# Designing an antibody Fv against a methyltransferase DNA-binding domain protein

The target is a methylated-DNA-[protein]-cysteine S-methyltransferase DNA binding domain-containing protein from Pseudomonadota.

Target sequence: MTTEEWHIRAERMITDCIGQGRCITYADLAEAACIPAPHRIHQLTIWLEDLMERDHGLGQPLRAAVVVSRTSGIPARGFFEKLDALGPEDDADPATRHQRLLAQLIPG

Starting Fv, numbered sequentially along each chain: VH: QITLKESGPTLVKPTQTLTLTCTVSGFSLTSNNVNWIRQPPGKALEWLGVIQLNGNTKYNAAFMSRLTITKDNSKNQVVLTMNNMDPVDTATYYCARDNPEGTSFSFDYWGQGTLVTVSS VL: DIQMTQSPSSLSASVGDRVTITCKASQDIREELAWYQQKPGKAPKLLIYDADTRATGVPDRFSGSGYGTDFTFTISSLQPEDIATYFCQQGRRLPLTFGQGTKLEIK

Here is the predicted structure of the unmutated complex.
């Protein structure tokens, strides 16, 4: 599997998760996208940051917000660091910030 | 700087209830999970349970019937309560923070640990 | 429960040596494995998480690799301060479980 091919599968899986109103873990997404070894999770997080830049640049909701850590149910710390770099800081706790972002992606 | 520190009794009699307090500094309990892990002398570490940032708990099934983890976010305290202590529960008890960079369970900061001896 | 088996249980090496420790899970854990260093009388220190990612501030002589059930931890050039017990931990399924440890000594 090439890097470009797994990007397509990952983006498709994220779109499916949004349409179903659900989140997906980093490990499940990496497996579903068939990200090649080594450094599967690191490759995914780099691509998710690129996805955040693309969505932000188009004025669209950040689709990467549906990818969450199994342990916390919210994105990993690197997501919030990237989020801060893209725009004004938000003083709310990460769970509250995450819910606001999900509300833009998943109506209800 | 990030620190965790366990406090409580070091000697407990069989059948008594152990209460340990983990006091944290340098991070918020509203944005981080905290775990309890113990190490019996000369043996491997045993995970006891976690209290998550939203207050939800998960426990090791082997201890679930006698284990409770609670927290007070404003006091920066996580409390372990373990009922009906037995000499086999003698161990060093640690609290540890979930690694916020990880996507699965791993623990980036640990307290120094406290040895709890269960004996008559 | 997922059992974690380390090999060897102890080893002795010289400063500058490459040291390799292995960890085997009884079930598939993908890349959901961490490595810790514990010095006598001290708390564990996280070195590697997600099988191959170094924790912040960890020197690059420490590395990890593996996927599924078989994992390797390597110190590329052993330093005197690396005397410790090293152990792995799986983070995929509850209860979280740890390897029994590998005691590393310097000749």
């Amino acid at each position: 599997m090439t890097t470009e091919e797994w990007h397509i599968r990952a983006e498709r899986m994220i779109t499916d998760c949004i349409g179903q109103g659900r989140c997906i873990t980093y490990a499940d997404l990496a497996e579903a996208a068939c990200i090649p070894a080594p450094h599967r999770i690191h490759q995914l997080t780099i691509w998710l940051e690129d996805l955040m830049e693309r969505d932000h640049g188009l004025g669209q909701p950040l689709r990467a917000a549906v990818v969450v850590s199994r342990t916390s149910g919210i994105p990993a710390r690197g997501f919030f660091e990237k989020l801060d770099a893209l725009g004004p800081e938000d003083d709310a706790d990460p769970a509250t910030r995450h819910q606001r972002l999900l509300a833009q992606l998943i109506p209800g | 700087q990030i620190t965790l520190k366990e406090s409580g009794p070091t000697l407990v009699k069989p059948t008594q209830t152990l209460t340990l307090t983990c006091t944290v500094s340098g991070f918020s309990l509203t944005s981080n999970n905290v775990n309890w892990i113990r190490q019996p002398p000369g043996k491997a570490l045993e995970w006891l349970g976690v209290i998550q940032l939203n207050g939800n708990t998960k426990y090791n099934a082997a201890f679930m019937s006698r284990l409770t983890i609670t927290k007070d976010n404003s006091k920066n305290q996580v409390v372990l309560t373990m009922n009906n202590m037995d000499p086999v529960d003698t161990a060093t008890y640690y609290c540890a923070r979930d690694n916020p960079e990880g996507t699965s369970f791993s623990f980036d900061y640990w307290g120094q640990g406290t040895l709890v001896t269960v004996s008559s | 429960d997922i059992q974690m088996t380390q090999s060897p249980s102890s080893l002795s090496a010289s400063v500058g040596d490459r040291v390799t420790i292995t960890c085997k899970a009884s079930q598939d854990i993908r890349e959901e494995l961490a490595w810790y260093q514990q010095k006598p009388g001290k708390a564990p220190k996280l070195l590697i998480y997600d099988a191959d990612t170094r924790a912040t501030g960890v020197p690059d002589r420490f590395s990890g690799s593996g996927y599924g059930t078989d994992f390797t931890f390597t110190i590329s050039s052993l330093q005197p301060e690396d005397i410790a017990t090293y152990f792995c931990q799986q983070g995929r399924r509850l209860p979280l479980t740890f390897g029994q440890g590998t005691k590393l000594e310097i000749k």

Every structure and outcome here is computed, and none is measured.

## 1. Heavy-chain N33L

Heavy-chain N33, in CDR-H1, hydrogen-bonds to the backbone of target T71. What does N33L do?

The mutant ranks far worse than the starting design, which remains the current lead. It has no reliable modelled pose. Leucine's side chain cannot form that bond, and the loss probably matters when nothing compensates.

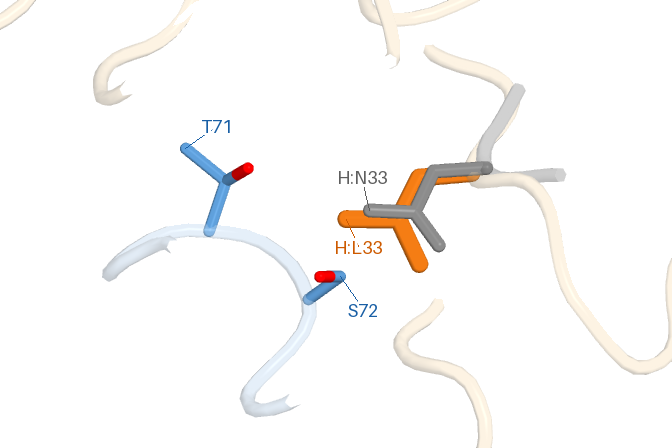
Heavy-chain N33L beside target T71 and S72, with the old side chain gray, the new one orange and target residues blue. Here and below, any dashes link polar atoms that lie close in one sampled model; some don't hold up in repeat predictions, and the text doesn't count them.

## 2. Heavy-chain D98S; light-chain R30V, R92Q

Heavy-chain D98 grazes target T71. Light-chain R30 rests against target A27 and forms salt bridges with D28 and E31; like light-chain R92, it lies near target R70. How do D98S, R30V and R92Q fare together?

Predicted binding is greatly reduced, and no dependable complex emerges. Losing R30's salt bridges is a plausible cause, though that substitution is not isolated.

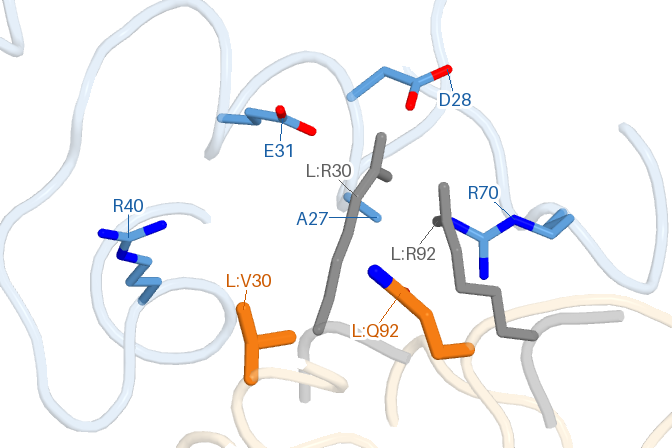
Light-chain R30V and R92Q with target A27, D28, E31, R40 and R70.

## 3. Heavy-chain E101Q

In CDR-H3, heavy-chain E101 forms a salt bridge with target R77 but sits near the like-charged target E81. What happens when E101Q removes its charge?

The mutant scores far below the current lead, with its placement uncertain. Glutamine is similar in size, which suggests that leaving R77 without an acidic partner outweighs any relief from repulsion.

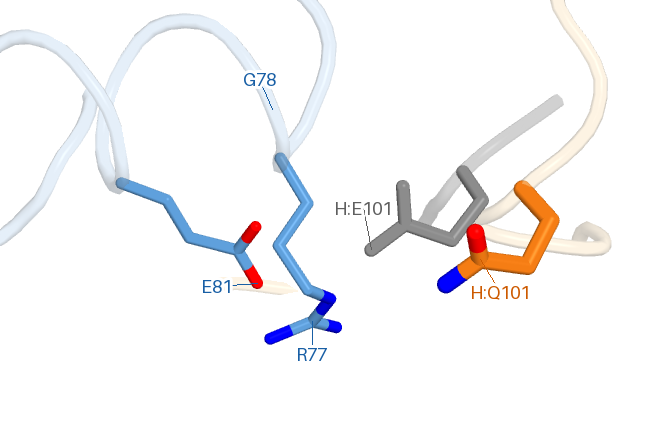
Heavy-chain E101Q with target R77, G78 and E81.

## 4. Heavy-chain N33H, G102N, T103Y

Heavy-chain N33 bonds to target T71, G102 skims target S69, and T103 leans on target Y26. What follows from N33H, G102N and T103Y?

Together they are expected to reduce affinity sharply. All three add bulk, so crowding is possible, but there is no trustworthy pose to confirm it.

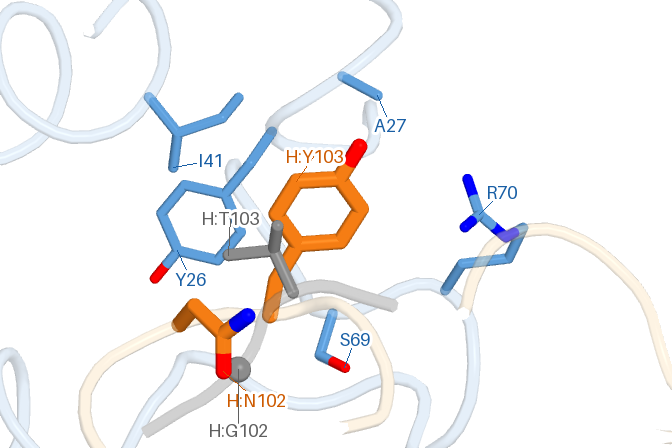
Heavy-chain T103Y and G102N with target Y26, A27, I41, S69 and R70.

## 5. Heavy-chain L53I, S104A; light-chain E32D

Heavy-chain L53, in CDR-H2, contacts target S72, while heavy-chain S104 brushes target T71. Light-chain E32 forms a salt bridge with target R70. Where do L53I, S104A and E32D leave the design?

It ranks far worse and fails to dock convincingly. The shorter aspartate may reach R70 poorly, although either heavy-chain substitution could contribute.

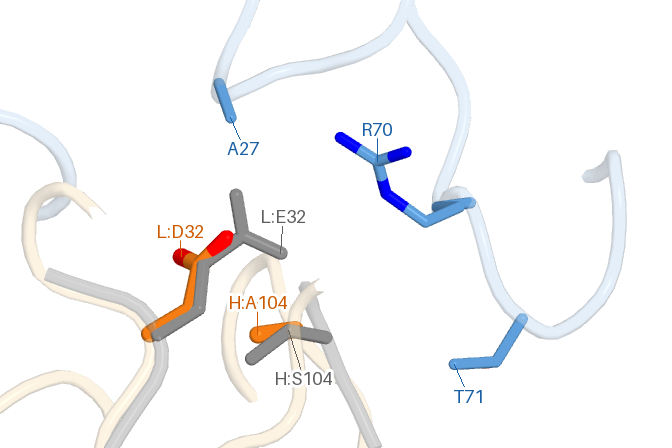
Light-chain E32D and heavy-chain S104A, overlaid on the earlier pose, with target A27, R70 and T71.

## 6. Light-chain R92D

Light-chain R92, in CDR-L3, puts a positive charge near target R70. What does reversing it with R92D do?

The substitution is predicted to impair binding severely, leaving no reliable pose. The starting contacts do not explain this, since an acid should complement R70.

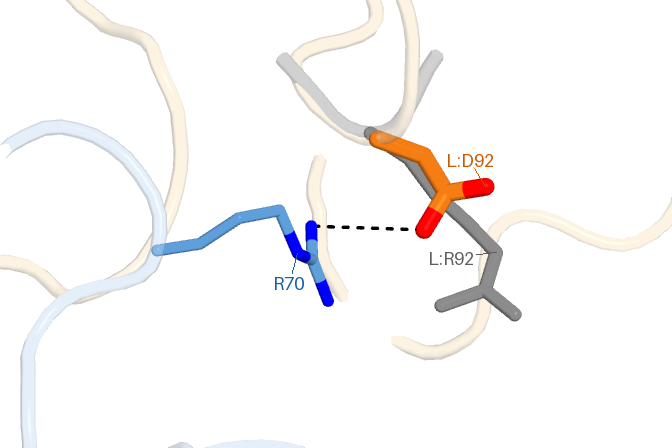
Light-chain R92D beside target R70.

## 7. Heavy-chain P100S, F105Y; light-chain E32D

Heavy-chain P100 lies against target R77, their backbones hydrogen-bonded, and heavy-chain F105 contacts target T71. Light-chain E32 pairs with target R70. How do P100S, F105Y and E32D compare with the current lead?

They score far below it, and the new contacts cannot be assigned. Removing proline may loosen CDR-H3, but the added hydroxyl or shortened acid could also be responsible.

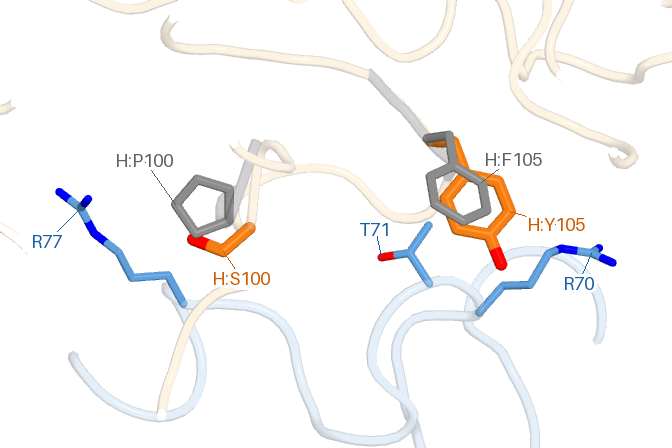
Heavy-chain F105Y and P100S, overlaid on the earlier pose, with target R70, T71 and R77.

## 8. Heavy-chain L53Y; light-chain E32D, R92D

Heavy-chain L53 touches target S72, while target R70 pairs with light-chain E32 and lies near light-chain R92. What is the effect of L53Y, E32D and R92D?

Predicted binding is strongly reduced, with no settled pose. R92D has a similar effect alone, so this says little about the other two.

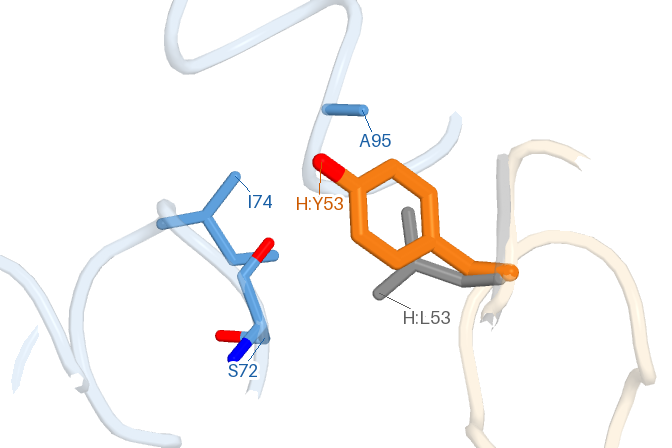
Heavy-chain L53Y, overlaid on the earlier pose, with target S72, I74 and A95.

## 9. Heavy-chain N32D, N33L, E101Y

Heavy-chain N32 has no persistent target contact, N33 bonds to target T71, and E101 pairs with target R77. What do N32D, N33L and E101Y do together?

This mutant ranks better and becomes the current lead. D32 takes over the salt bridge to target R77, while Y101 lies against target R77 and E81, hydrogen-bonding to the latter. L33 contacts target T71 and S72. Heavy-chain D98 gains a hydrogen bond to T71 as heavy-chain Q52 loses one, and heavy-chain T103 gains a backbone bond with target R70.

Relocating the acid probably satisfies R77 while easing repulsion from E81. N33L ranks far worse alone, so its effect appears to depend on the accompanying substitutions.

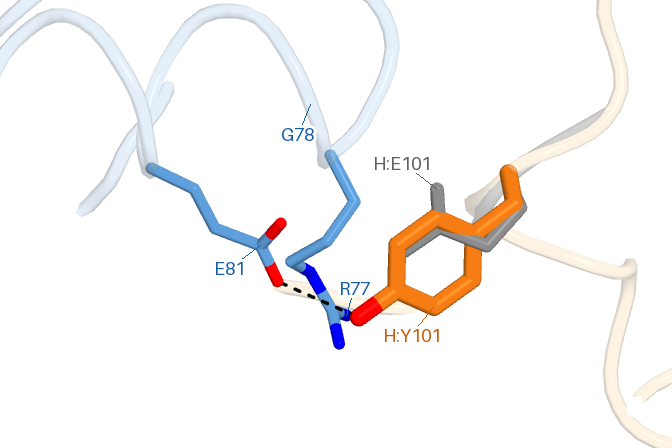
Heavy-chain E101Y with target R77, G78 and E81.

## 10. Heavy-chain D32T, S104P, F105M

Heavy-chain D32 pairs with target R77. Target T71 meets heavy-chain F105 and, faintly, S104. How do D32T, S104P and F105M fare?

They are predicted to impair binding heavily, and the complex is poorly defined. Threonine cannot keep the salt bridge, proline may distort the loop, and methionine gives up an aromatic ring; any of these could matter.

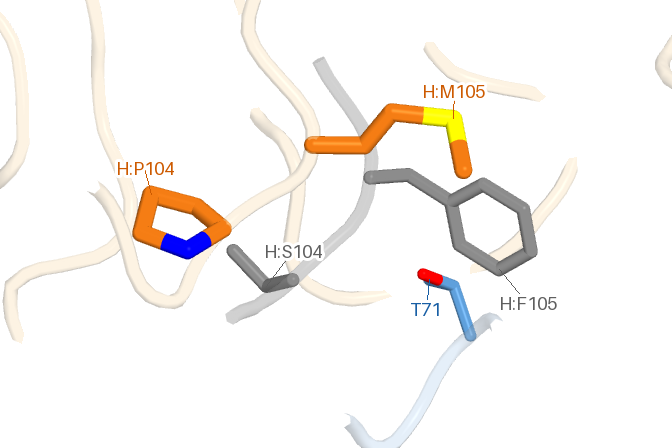
Heavy-chain F105M and S104P beside target T71.

## 11. Heavy-chain D98S, Y101V; light-chain R30D

Heavy-chain D98 bonds to target T71, and heavy-chain Y101 contacts target R77 and E81. Light-chain R30 pairs with target D28 and E31. What comes of D98S, Y101V and R30D?

The mutant scores below the current lead. Its pose shifts: D30 forms a salt bridge with target R40, S98 and V101 make no lasting contact, and heavy-chain P100 loses its backbone bond to target R77. New bonds from heavy-chain Q52 to target R70 and T71 apparently do not offset the losses.

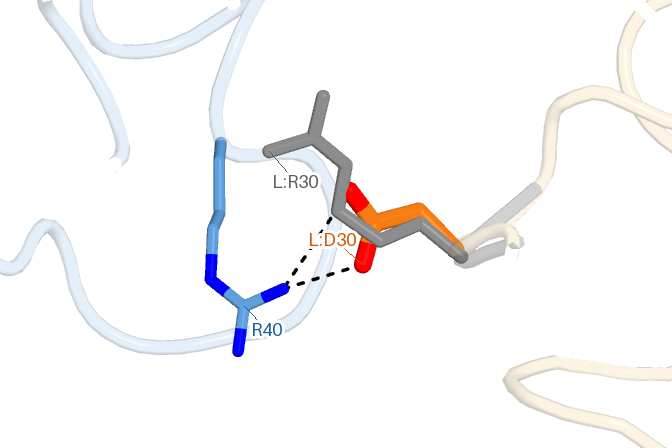
Light-chain R30D beside target R40, with the old binder overlaid on the new pose.

## 12. Light-chain D52S

Light-chain D52, in CDR-L2, hydrogen-bonds to both the backbone and side chain of target H39. What does D52S do?

It is expected to reduce affinity greatly, and no credible pose results. Serine is shorter and uncharged, so it probably cannot reproduce the carboxylate's hold on H39.

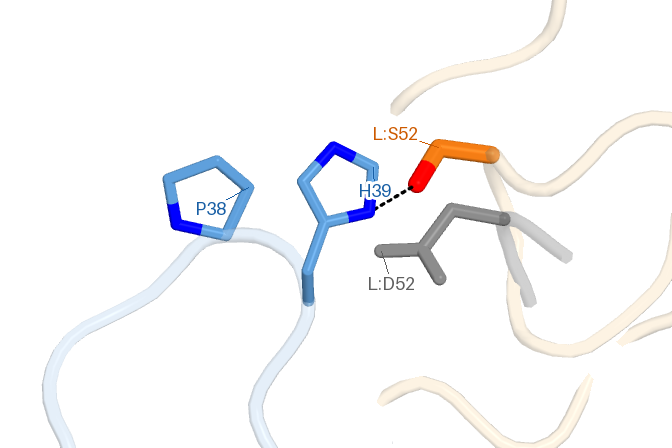
Light-chain D52S with target P38 and H39.

## 13. Light-chain L96V

Light-chain L96, in CDR-L3, makes no consistent target contact. What happens with L96V?

Predicted binding is greatly improved, making this the current lead. V96 also lacks steady contact, but light-chain E32 now packs against target R70, closer to the like-charged target D28, and light-chain D50 meets target I41. Light-chain R30 loses its salt bridge to target E31 and its proximity to R70, and heavy-chain L33 leaves target T71. The benefit is probably indirect, with the smaller side chain letting the loops settle differently.

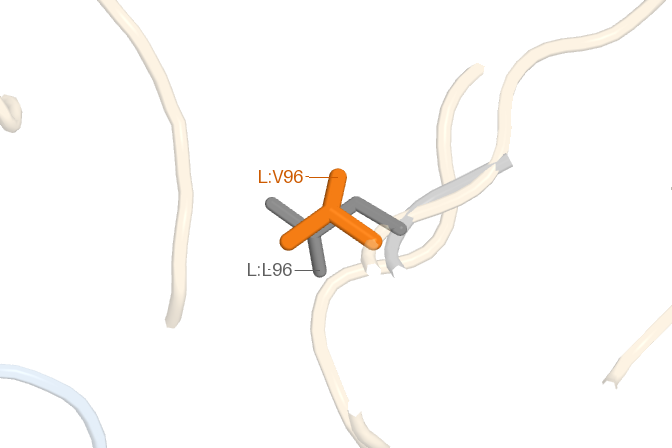
Light-chain L96V, with no target residue near enough to draw.

## 14. Heavy-chain N54G, S104A; light-chain R93S

Heavy-chain N54 and light-chain R93 lack stable target contacts, and heavy-chain S104 only skims target S69, R70 and T71. Where do N54G, S104A and R93S rank?

The mutant scores above the current lead and replaces it. The backbones of heavy-chain A104 and F105 now hydrogen-bond to target T71, heavy-chain L33 touches T71 again, and light-chain E31 packs against target R40. A closer fit around T71 may explain the gain, though no single substitution can be credited.

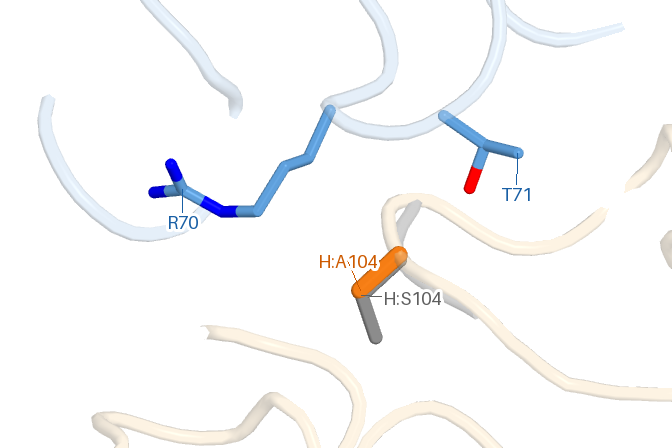
Heavy-chain S104A with target R70 and T71.

## 15. Heavy-chain D32I, Y101S, T103N

Heavy-chain D32 and Y101 both engage target R77, and Y101 also bonds to target E81. Heavy-chain T103 contacts target Y26 and the R70 backbone. What follows from D32I, Y101S and T103N?

The combination ranks far worse, without a dependable pose. Depriving R77 of both its acidic partner and its aromatic neighbor is a likely reason.

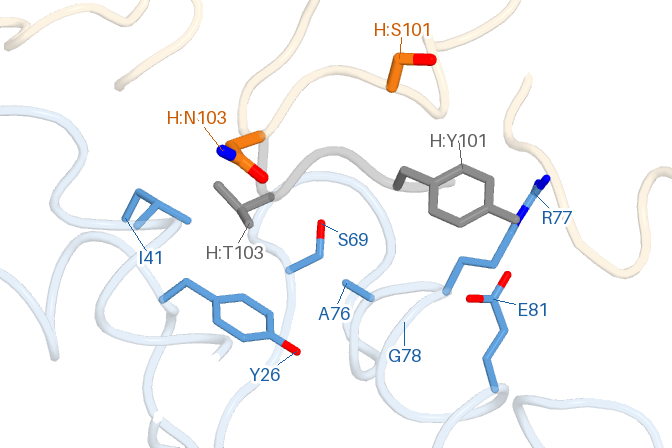
Heavy-chain T103N and Y101S with target residues including Y26, R77 and E81.

## 16. Heavy-chain T103I, F105Y; light-chain R92D

Heavy-chain T103 touches target Y26, and heavy-chain F105 holds target T71. In the current lead, light-chain R92 forms a salt bridge with target D28 and bonds through its backbone to target R70. How do T103I, F105Y and R92D fare?

Predicted binding is reduced, so the current lead stays. I103 adds contacts with target A27 and I41, but D92 only grazes R70, and heavy-chain positions 104 and 105 lose their backbone bonds to T71. The lost polar contacts seem to outweigh the added packing.

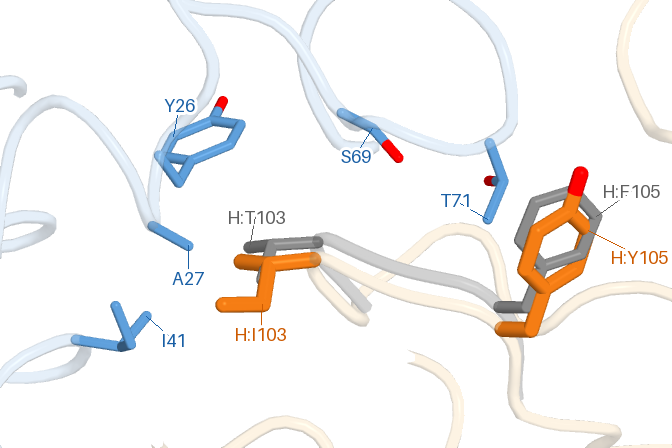
Heavy-chain T103I and F105Y with target Y26, A27, I41, S69 and T71.

## What the target wants

Mutant 14 is the best overall and ranks far better than the start. It carries heavy-chain N32D, N33L, N54G, E101Y and S104A, plus light-chain R93S and L96V.

Final sequences: VH: QITLKESGPTLVKPTQTLTLTCTVSGFSLTSDLVNWIRQPPGKALEWLGVIQLGGNTKYNAAFMSRLTITKDNSKNQVVLTMNNMDPVDTATYYCARDNPYGTAFSFDYWGQGTLVTVSS VL: DIQMTQSPSSLSASVGDRVTITCKASQDIREELAWYQQKPGKAPKLLIYDADTRATGVPDRFSGSGYGTDFTFTISSLQPEDIATYFCQQGRSLPVTFGQGTKLEIK

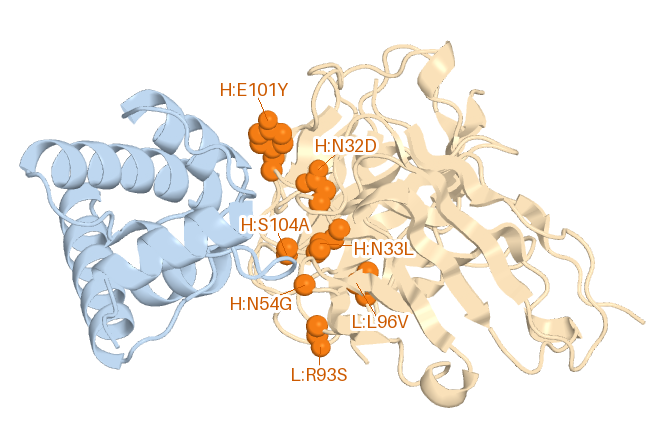
The final complex, with the target pale blue, the binder pale orange and substituted side chains as orange spheres.

On the heavy chain, the predictions favor an acid at 32 for target R77, with tyrosine at 101 spanning target R77 and E81. Around target R70 to S72, they favor heavy-chain L33 and F105 for packing, D98 for a side-chain hydrogen bond, and backbone bonds from positions 103 to 105.

On the light chain, they favor arginines at 30 and 92 facing target D28, glutamates at 31 and 32 for target R40 and R70, and aspartate at 52 for target H39. Valine is preferred to leucine at 96, despite making no steady contact.

They argue against leaving target R77 without an acid, trimming light-chain D52 to serine, or reversing light-chain R92's charge merely because a target arginine is nearby.